Designing a nanobody against an ASCH domain-containing protein

The target is an ASCH domain-containing protein from Phyllobacteriaceae.

Target sequence: MLFRDQTLAAIASGEVTLAFRRRKRPTVKAGRRVRTASGVVLIGDIAIVDISALSESDASSAGFPTLEALREMLGPDDGTPVYRIELTGLEPDERVALRGEASLSDADWHALTLRFARWDKTAPGYFPSILRAIGAHPEVRAADLAAKAGVETPKFKQDVRKLKELGLTESLEIGYRLSPRGEAVLEKLREHRL

Starting nanobody sequence, with residues numbered sequentially along the chain: QVQLVESGGGLVQAGGSLRLSCAASESLSNIFIMGWFRQAPGPEREFVATIFINGGSTYYRNSVKGRFTISRDNAKNTVYLQMNNMKPEDTAVYYCAAQSLKRYNPRRIYAYWGQGTQVTVSS

Folding the sequences together gives this model.
């Protein structure tokens, strides 16, 4: 079940509380979480409904200007059920929340430096240098950053994915940027002359 | 617990501009979503604009698209609402709202609210 970002904003504002889908079977279950690009939508009750019993209030709660517009989106009756799906909330994606954690405990910092040391075994300072390059050159193509680093583009992308797994970088339409956590790590590396 | 403080409200003539600020008591990196709502004389508080802090995606009520812009300054932990080409129907108390990245009761999508700032557009 897919939601557009403008629907997520309408859920967040309280303007949208329902979704209607014509499906042979429900693609979600009551009480489940649906992950999207901007957050996690929470599913409430799900019921089969008769389209003829829908109201203008149902249409507006689903983000449609009129009942006719909702019925048009649902299409002609081909015998498949129409589901009325409650949308009860919107939560942050836990994986994205890590990128926003700029406060580093001593334990987090220690674990990170050990991980860099392990990864950098044959090339001391390599992963810190990738982090610095992304911080200095946001939105620069991976191929250009790889060329400056003297590595093949596929290897450079693989190495940046390792930093992304730690919540330190974000992939953009073109190139990368540091997350808030990545900027904090870079500043702490600078303080420790690494 | 996030505290939000709005400022920048006031009186403006139709066609004029005004910029609202919402200062958060903590880093924006700890915030999932921030938004502006408004309440005119009448029963309902209505959505105006929102920003998903991670990624920076923004969304607007249709009646303000092209006239209003939501933005942020991470260094100041502040979200702004730039309101241009203002109309009398924009007259309302404007509220800043936010949700933290921490897990909450999902029935409270915006858990934190400011006290509001009055905006009045004279014709």
């Amino acid at each position: 079940m897919l939601f557009r970002d403008q629907t997520l904003a309408a859920i967040a504002s309280g303007e949208v509380t329902l979704a209607f889908r014509r499906r042979k079977r429900p693609t979600v279950k009551a009480g489940r979480r649906v992950r999207t690009a901007s957050g996690v939508v929470l599913i409430g009750d799900i019921a089969i409904v008769d389209i003829s019993a829908l109201s203008e209030s149902d249409a507006s709660s689903a983000g449609f200007p009129t009942l006719e517009a909702l019925r048009e989106m649902l299409g002609p009756d081909d015998g498949t059920p129409v589901y009325r799906i409650e949308l009860t909330g919107l939560e942050p994606d836990e994986r994205v929340a890590l990128r926003g954690e700029a406060s580093l405990s001593d334990a987090d910092w220690h674990a990170l430096t050990l991980r860099f040391a392990r990864w950098d075994k044959t090339a001391p300072g390599y992963f810190p240098s990738i982090l610095r390059a992304i911080g200095a050159h946001p939105e620069v193509r991976a191929a250009d950053l790889a060329a400056k680093a003297g590595v093949e583009t596929p290897k450079f992308k693989q190495d940046v994915r390792k930093l992304k797994e730690l919540g330190l970088t974000e992939s953009l339409e073109i190139g990368y940027r540091l997350s808030p956590r990545g900027e904090a790590v870079l500043e702490k590396l600078r303080e420790h002359r690494l | 617990q996030v505290q939000l403080v709005e400022s920048g409200g006031g009186l403006v003539q139709a066609g004029g501009s005004l910029r609202l600020s919402c200062a958060a008591s903590e880093s924006l990196s700890n915030i999932f979503i921030m938004g502006w709502f408004r309440q005119a004389p009448g029963p309902e508080r209505e959505f105006v604009a929102t920003i998903f802090i991670n990624g920076g995606s923004t969304y607007y009520r249709n009646s303000v698209k092209g006239r209003f812009t939501i933005s942020r300054d991470n260094a100041k932990n502040t979200v702004y609402l730039q309101m241009n080409n203002m109309k009398p129907e924009d007259t309302a108390v404007y509220y800043c709202a936010a949700q933290s990245l921490k897990r909450y009761n999902p029935r409270r999508i915006y858990a934190y609210w400011g006290q509001g700032t009055q905006v009045t557009v004279s014709s």

All the structures and outcomes described here are computed predictions, and none has been checked by experiment.

What happens with P106F, which puts a large aromatic ring in the binder's CDR3 loop where Pro106 rests against the target's Leu42? The design ranks worse, so the starting sequence remains the working design. The variant cannot be placed on the target with confidence. Phenylalanine may be too bulky here, or the loop may depend on the way proline restricts its backbone.

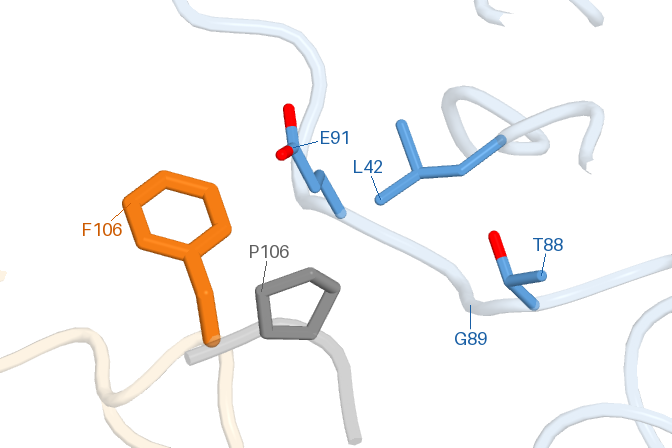
P106F is shown with the old side chain in gray, the new one in orange, and target residues Leu42, Thr88, Gly89 and Glu91 in blue. The close-ups each come from a single predicted structure, whose polar contacts are dashed; the description keeps to bonds found in a majority of the models.

In the binder's CDR2, Tyr59 lies against Gln6 and Ala9 on a target helix. How does Y59D, which swaps the ring for a short acid, fare? It is expected to hurt and is dropped. No reliable binding arrangement emerges. Aspartate probably covers less of the helix, and its charge would be costly to shield from water.

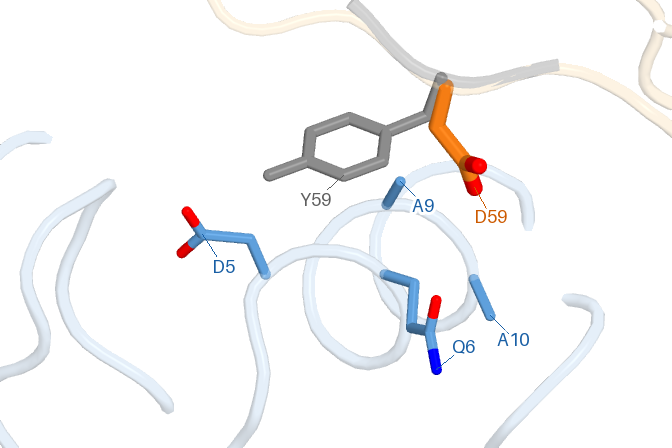
Y59D is overlaid on the earlier design's pose, beside target Asp5, Gln6, Ala9 and Ala10.

What if the same tyrosine, next to target Gln6 and Ala9, becomes histidine through Y59H? Predicted affinity increases, and this becomes the working design. His59 keeps those contacts, touches target Asp5 and forms a hydrogen bond to its backbone. The smaller ring seems to preserve a flat packing surface while bringing a polar group within reach of the helix.

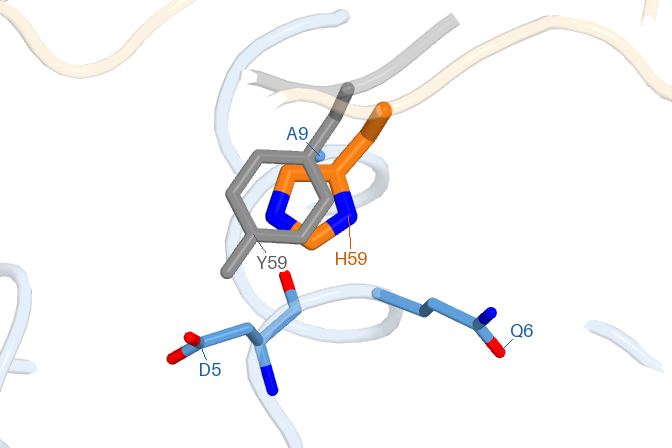
Y59H appears with target Asp5, Gln6 and Ala9.

Also in CDR2, the binder's Phe52 sits among target Leu8, Ala9, Ser38 and Leu90. What does a small amide do there, in F52N? The design ranks far lower and is set aside. Its position on the target is uncertain, but asparagine would plausibly leave this largely nonpolar patch poorly filled.

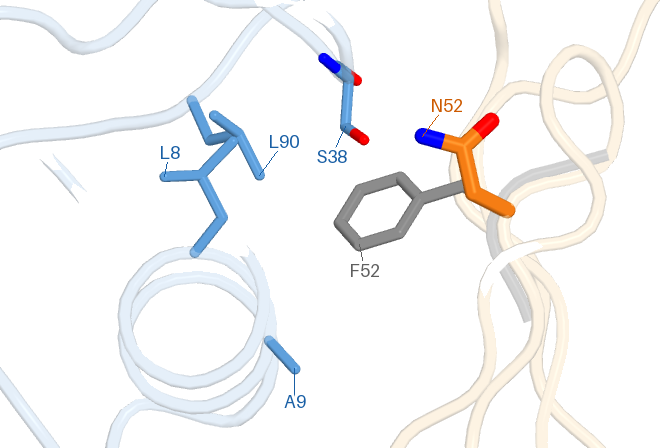
F52N is superimposed on the earlier design's pose, with target Leu8, Ala9, Ser38 and Leu90.

In CDR3, Tyr104 touches target Glu91 and Pro92, Pro106 touches target Leu42, and Tyr110 touches target Ala12. How do Y104D, P106L and Y110R perform together? They are expected to hurt badly, and none is kept. The complex is no longer confidently modelled. An acid near target Glu91, the loss of proline and a charge beside target Ala12 could each be unfavorable, but their effects cannot be separated.

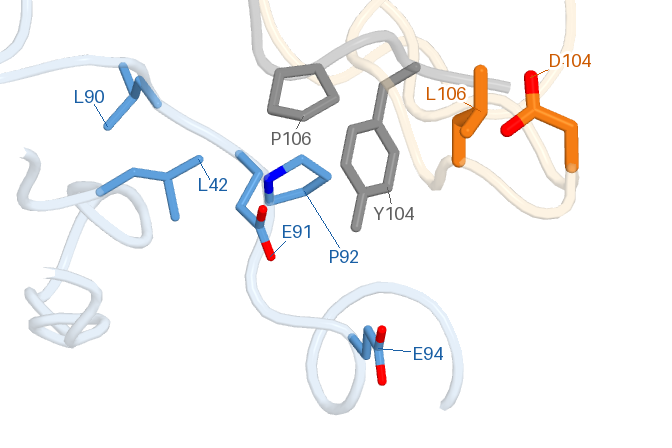
P106L and Y104D are laid onto the earlier design's pose, near target Leu42, Leu90, Glu91, Pro92 and Glu94.

Valine is close to proline in size. What follows when P106V places it at the binder's contact with target Leu42? The design ranks worse, and proline stays. Val106 still reaches Leu42 and also meets target Glu91. Since a compact nonpolar replacement falls short too, proline's effect on loop shape may matter more than this contact alone.

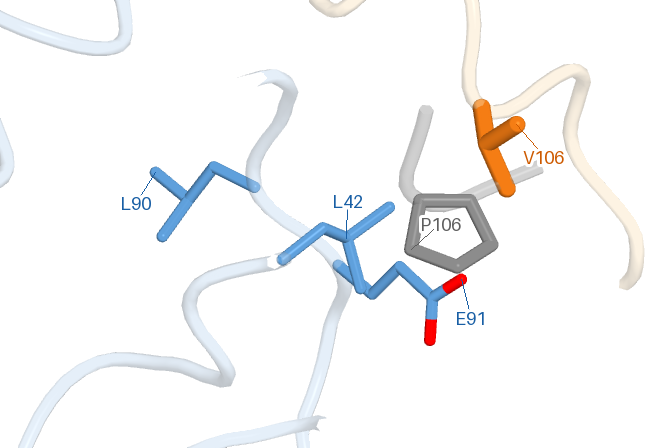
P106V is drawn beside target Leu42, Leu90 and Glu91.

The binder's Arg103, in CDR3, has no consistent contact with the target. What comes of removing its positive charge with R103N? The design ranks higher, and the change joins Y59H in the working design. Asn103 has no lasting partner on the target either, so contacts do not explain the gain. An effect on loop conformation or overall charge is possible.

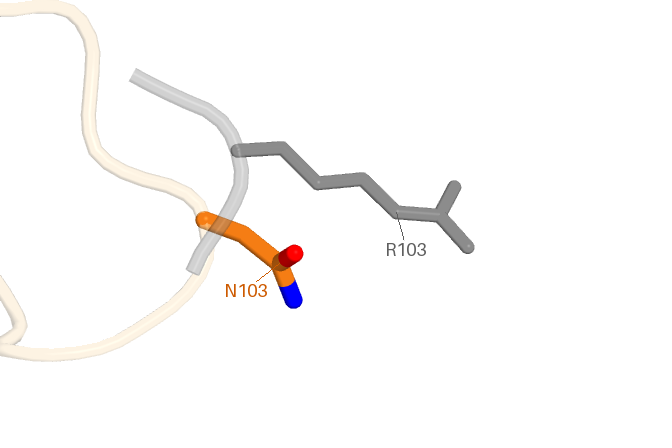
R103N is shown with no target residue near enough to draw.

How does the binder respond to Y110V, which replaces the CDR3 tyrosine lying on target Ala12 with a short, branched side chain? Predicted affinity decreases sharply, so Tyr110 is retained. No dependable pose is found. Valine is nonpolar, but it may lack the reach and broad face needed to cover this part of the helix.

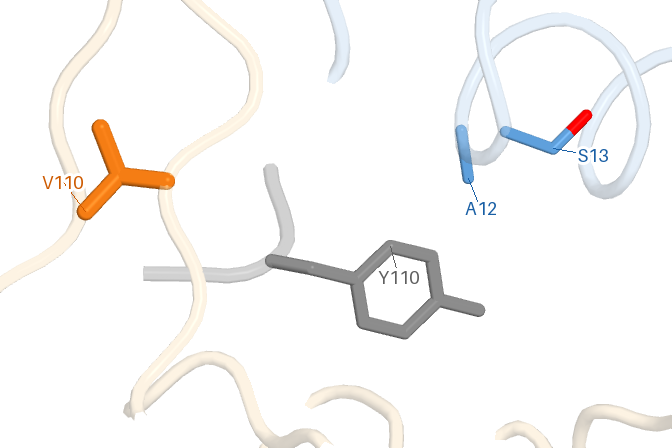
Y110V is overlaid on the earlier design's pose, next to target Ala12 and Ser13.

The binder's His59 contacts target Asp5, Gln6 and Ala9 and hydrogen-bonds to the Asp5 backbone. With Asn103 now present, what does the reversal H59Y do? It ranks lower, and histidine remains. Tyrosine touches the same residues without the hydrogen bond, which suggests that histidine's polar geometry is useful in this setting.

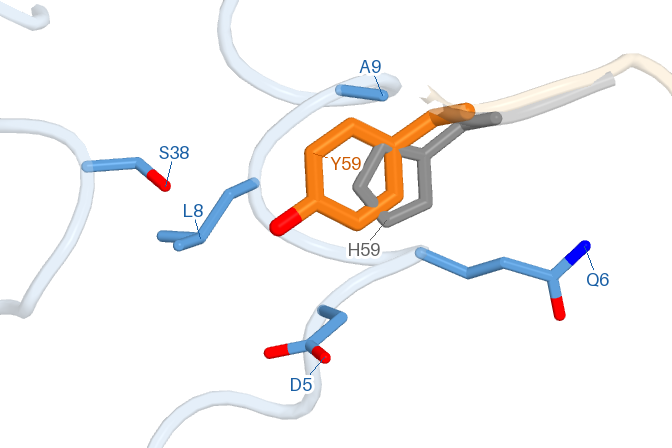
H59Y appears among target Asp5, Gln6, Leu8, Ala9 and Ser38.

Ser29 in CDR1 grazes target Pro180, while in CDR3 Leu101 leans on target Pro92 and Val96 and Arg107 brushes target Thr88. What is the combined effect of S29D, L101Q and R107S? The set is expected to hurt and is discarded. Asp29 and Ser107 make no steady contact. Gln101 keeps leucine's partners and adds target Ala97, hydrogen-bonding to its backbone, and binder Tyr104 gains a hydrogen bond to target Glu91. However, binder Pro106 loses both its contact with target Leu42 and its backbone-to-backbone hydrogen bond with target Leu90. The new bonds may not repay that loss, though no single change can be blamed.

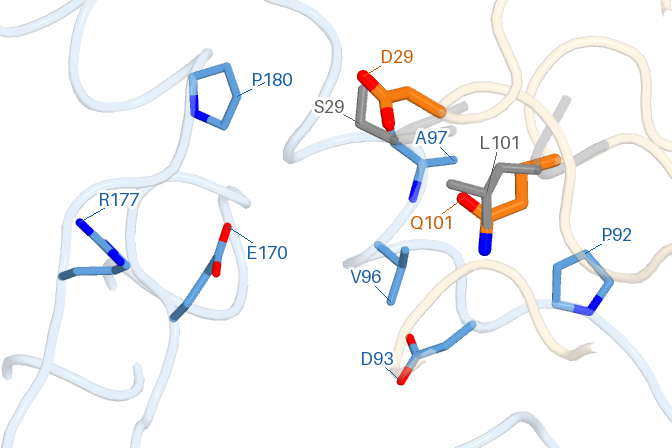
L101Q and S29D are shown with target Pro92, Asp93, Val96, Ala97, Glu170, Arg177 and Pro180.

What about K102M, P106F and I109E together, all in CDR3? Beforehand, Lys102 has no regular target partner, Pro106 meets target Leu42 and Glu91 and bonds to the Leu90 backbone, and Ile109 nestles against target Ile11, Ala12 and Leu90. The design ranks far worse and is not carried forward. It yields no trustworthy pose. P106F has already ranked worse alone, and a glutamate among nonpolar neighbors may add to the cost.

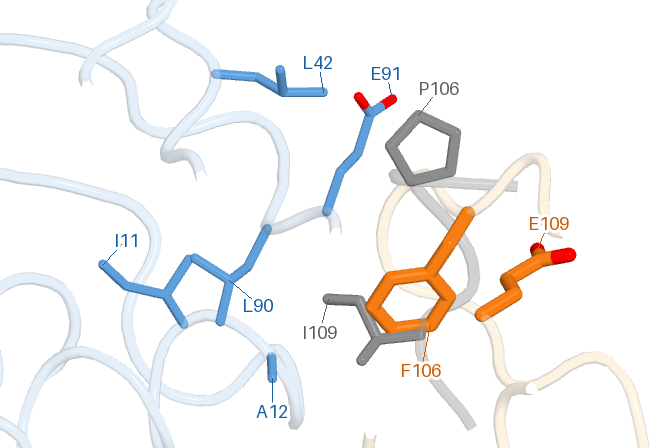
P106F and I109E are drawn with target Ile11, Ala12, Leu42, Leu90 and Glu91.

Thr50, in the binder's CDR2, touches target Ala9. How does the longer, flexible side chain of T50M compare? It is expected to help, and it enters the working design. Met50 still contacts Ala9, while binder Phe52 loses touch with target Leu90 and binder His59 loses its hydrogen bond to target Asp5. Methionine may fit the nonpolar helix face more snugly, although the contacts alone do not account for the gain.

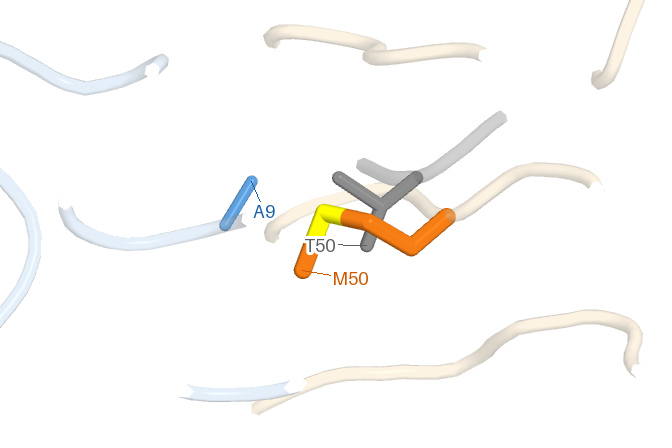
T50M is shown next to target Ala9.

With Met50 in place, binder Pro106 still meets target Leu42 and Glu91 and shares a backbone hydrogen bond with target Leu90. What does P106F do in this background? Predicted affinity decreases steeply, and proline is kept. Again the binder has no confident placement, consistent with a loop that relies on proline's shape to lie along the target strand.

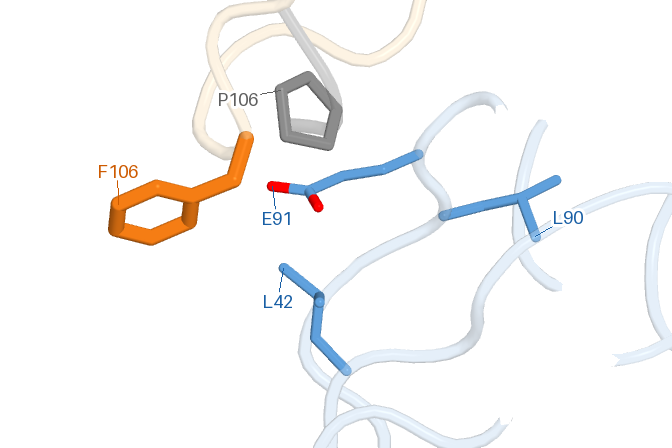
P106F appears beside target Leu42, Leu90 and Glu91.

Gly55 in CDR2 makes no sustained contact with the target. What happens when G55T gives it a side chain? The ranking is about the same, and the working design keeps glycine. Thr55 touches target Ser38 and hydrogen-bonds to it. That bond may simply replace ones that both groups would otherwise make with water.

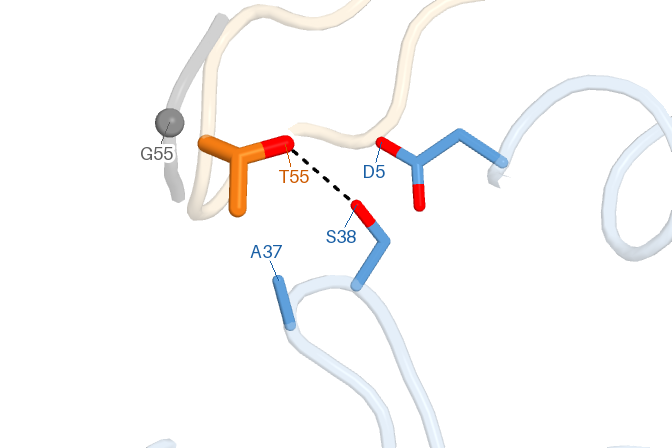
G55T is drawn with target Asp5, Ala37 and Ser38.

In CDR1, the binder's Phe32 lies across target Gly39, Leu90, Glu91 and Pro92. What does adding a hydroxyl through F32Y bring? Predicted affinity is essentially unchanged, and the change is not adopted. Tyr32 trades the Gly39 contact for target Ser38 and hydrogen-bonds to its backbone. The ring, common to both residues, probably does most of the work.

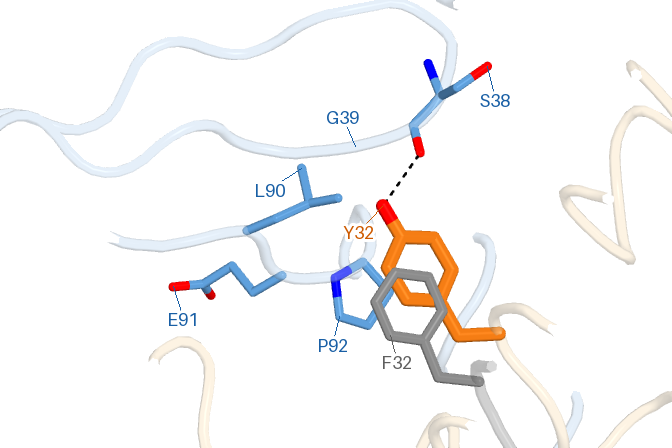
F32Y is shown against target Ser38, Gly39, Leu90, Glu91 and Pro92.

The binder's Ser100, in CDR3, only skims target Pro92. How does S100N turn out? It ranks far lower and is left behind. Asn100 has no stable target contact, binder His59 loses target Gln6, and binder Phe52 regains target Leu90. These shifts in another loop hint that the binder sits differently, but they do not explain so large a drop.

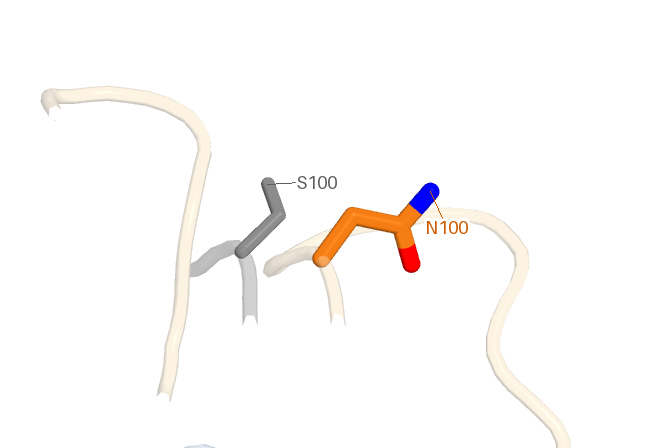
S100N appears without target residues, as none is close enough to draw.

In the working design, binder Phe52 presses against target Leu8, Ala9 and Ser38. What results from F52Y, which keeps the ring and adds a hydroxyl? The design ranks far worse, so phenylalanine stays. Where the variant sits on the target is unclear. With asparagine also ranking far lower, the likely lesson is that this patch favors a nonpolar ring and has little tolerance for a polar group.

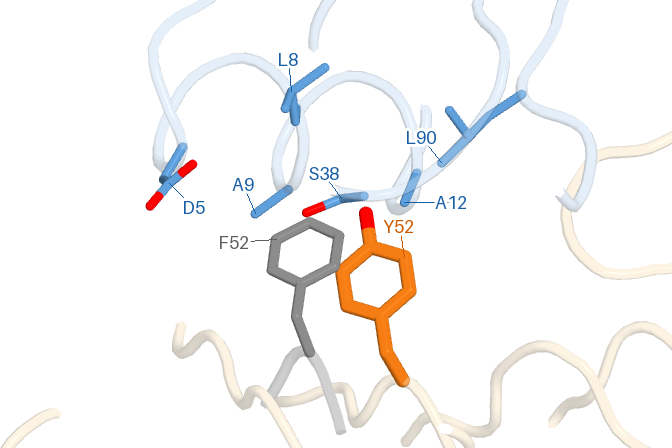
F52Y is drawn with target Asp5, Leu8, Ala9, Ala12, Ser38 and Leu90.

What happens when G55T, S100M and Y104F arrive together? In the working design, Gly55 has no steady partner, Ser100 lightly meets target Pro92, and Tyr104 rests on target Glu91 and Pro92. The design ranks better, and all three changes are kept. Thr55 just reaches target Ala37 and Ser38, Met100 grazes Pro92, and Phe104 retains tyrosine's contacts. Since G55T alone is neutral, less polar side chains around target Pro92 may be responsible, but no design isolates either CDR3 change.

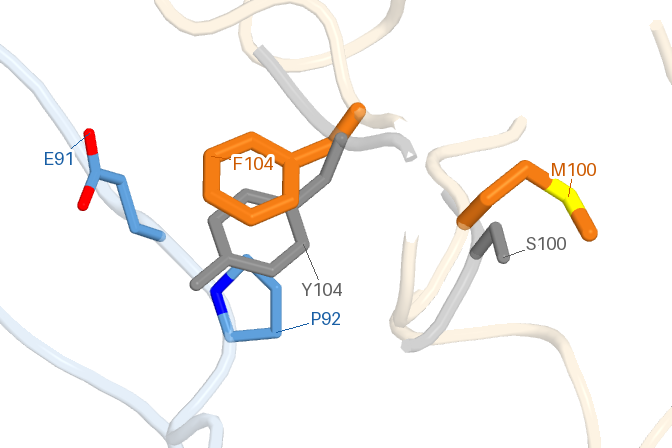
Y104F and S100M are shown beside target Glu91 and Pro92.

This design is the best overall. It carries T50M, G55T, Y59H, S100M, R103N and Y104F, ranks far better than the starting nanobody, and has a confidently predicted interface.

Final nanobody sequence: QVQLVESGGGLVQAGGSLRLSCAASESLSNIFIMGWFRQAPGPEREFVAMIFINTGSTHYRNSVKGRFTISRDNAKNTVYLQMNNMKPEDTAVYYCAAQMLKNFNPRRIYAYWGQGTQVTVSS

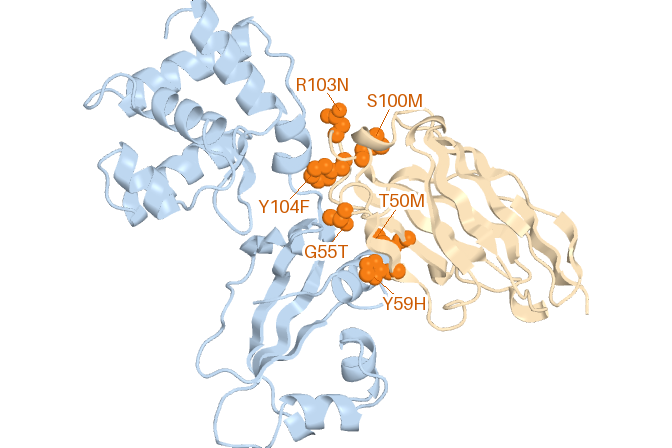
The whole final complex is shown with the target in pale blue, the binder in pale orange, and the side chains that differ from the start as orange spheres.

The predictions favor a binder that covers two largely nonpolar areas of this target. On the target helix from Asp5 to Ser13, they favor phenylalanine at binder position 52, methionine at 50, histidine at 59 and the broad ring of Tyr110, with binder Phe47 and Ile109 adding cover. Around target Leu90, Glu91 and Pro92, the best design uses aromatic rings at binder positions 32 and 104, with Leu101 extending to target Val96 and Ala97. Proline is preferred at binder position 106, probably for the shape it gives CDR3. Polar contacts complete the modelled interface: binder Ser57 hydrogen-bonds to target Asp5, and binder Lys102 forms a salt bridge with target Glu101.

In the binder, the predictions argue against polar groups at position 52, an acid at 59, asparagine at 100, a short side chain at 110 and replacing Pro106. They also suggest caution with charges at 104, 109 and 110, though these appear only alongside other changes. An added hydrogen bond does not reliably raise predicted affinity, so the predictions favor preserving nonpolar packing and loop shape first.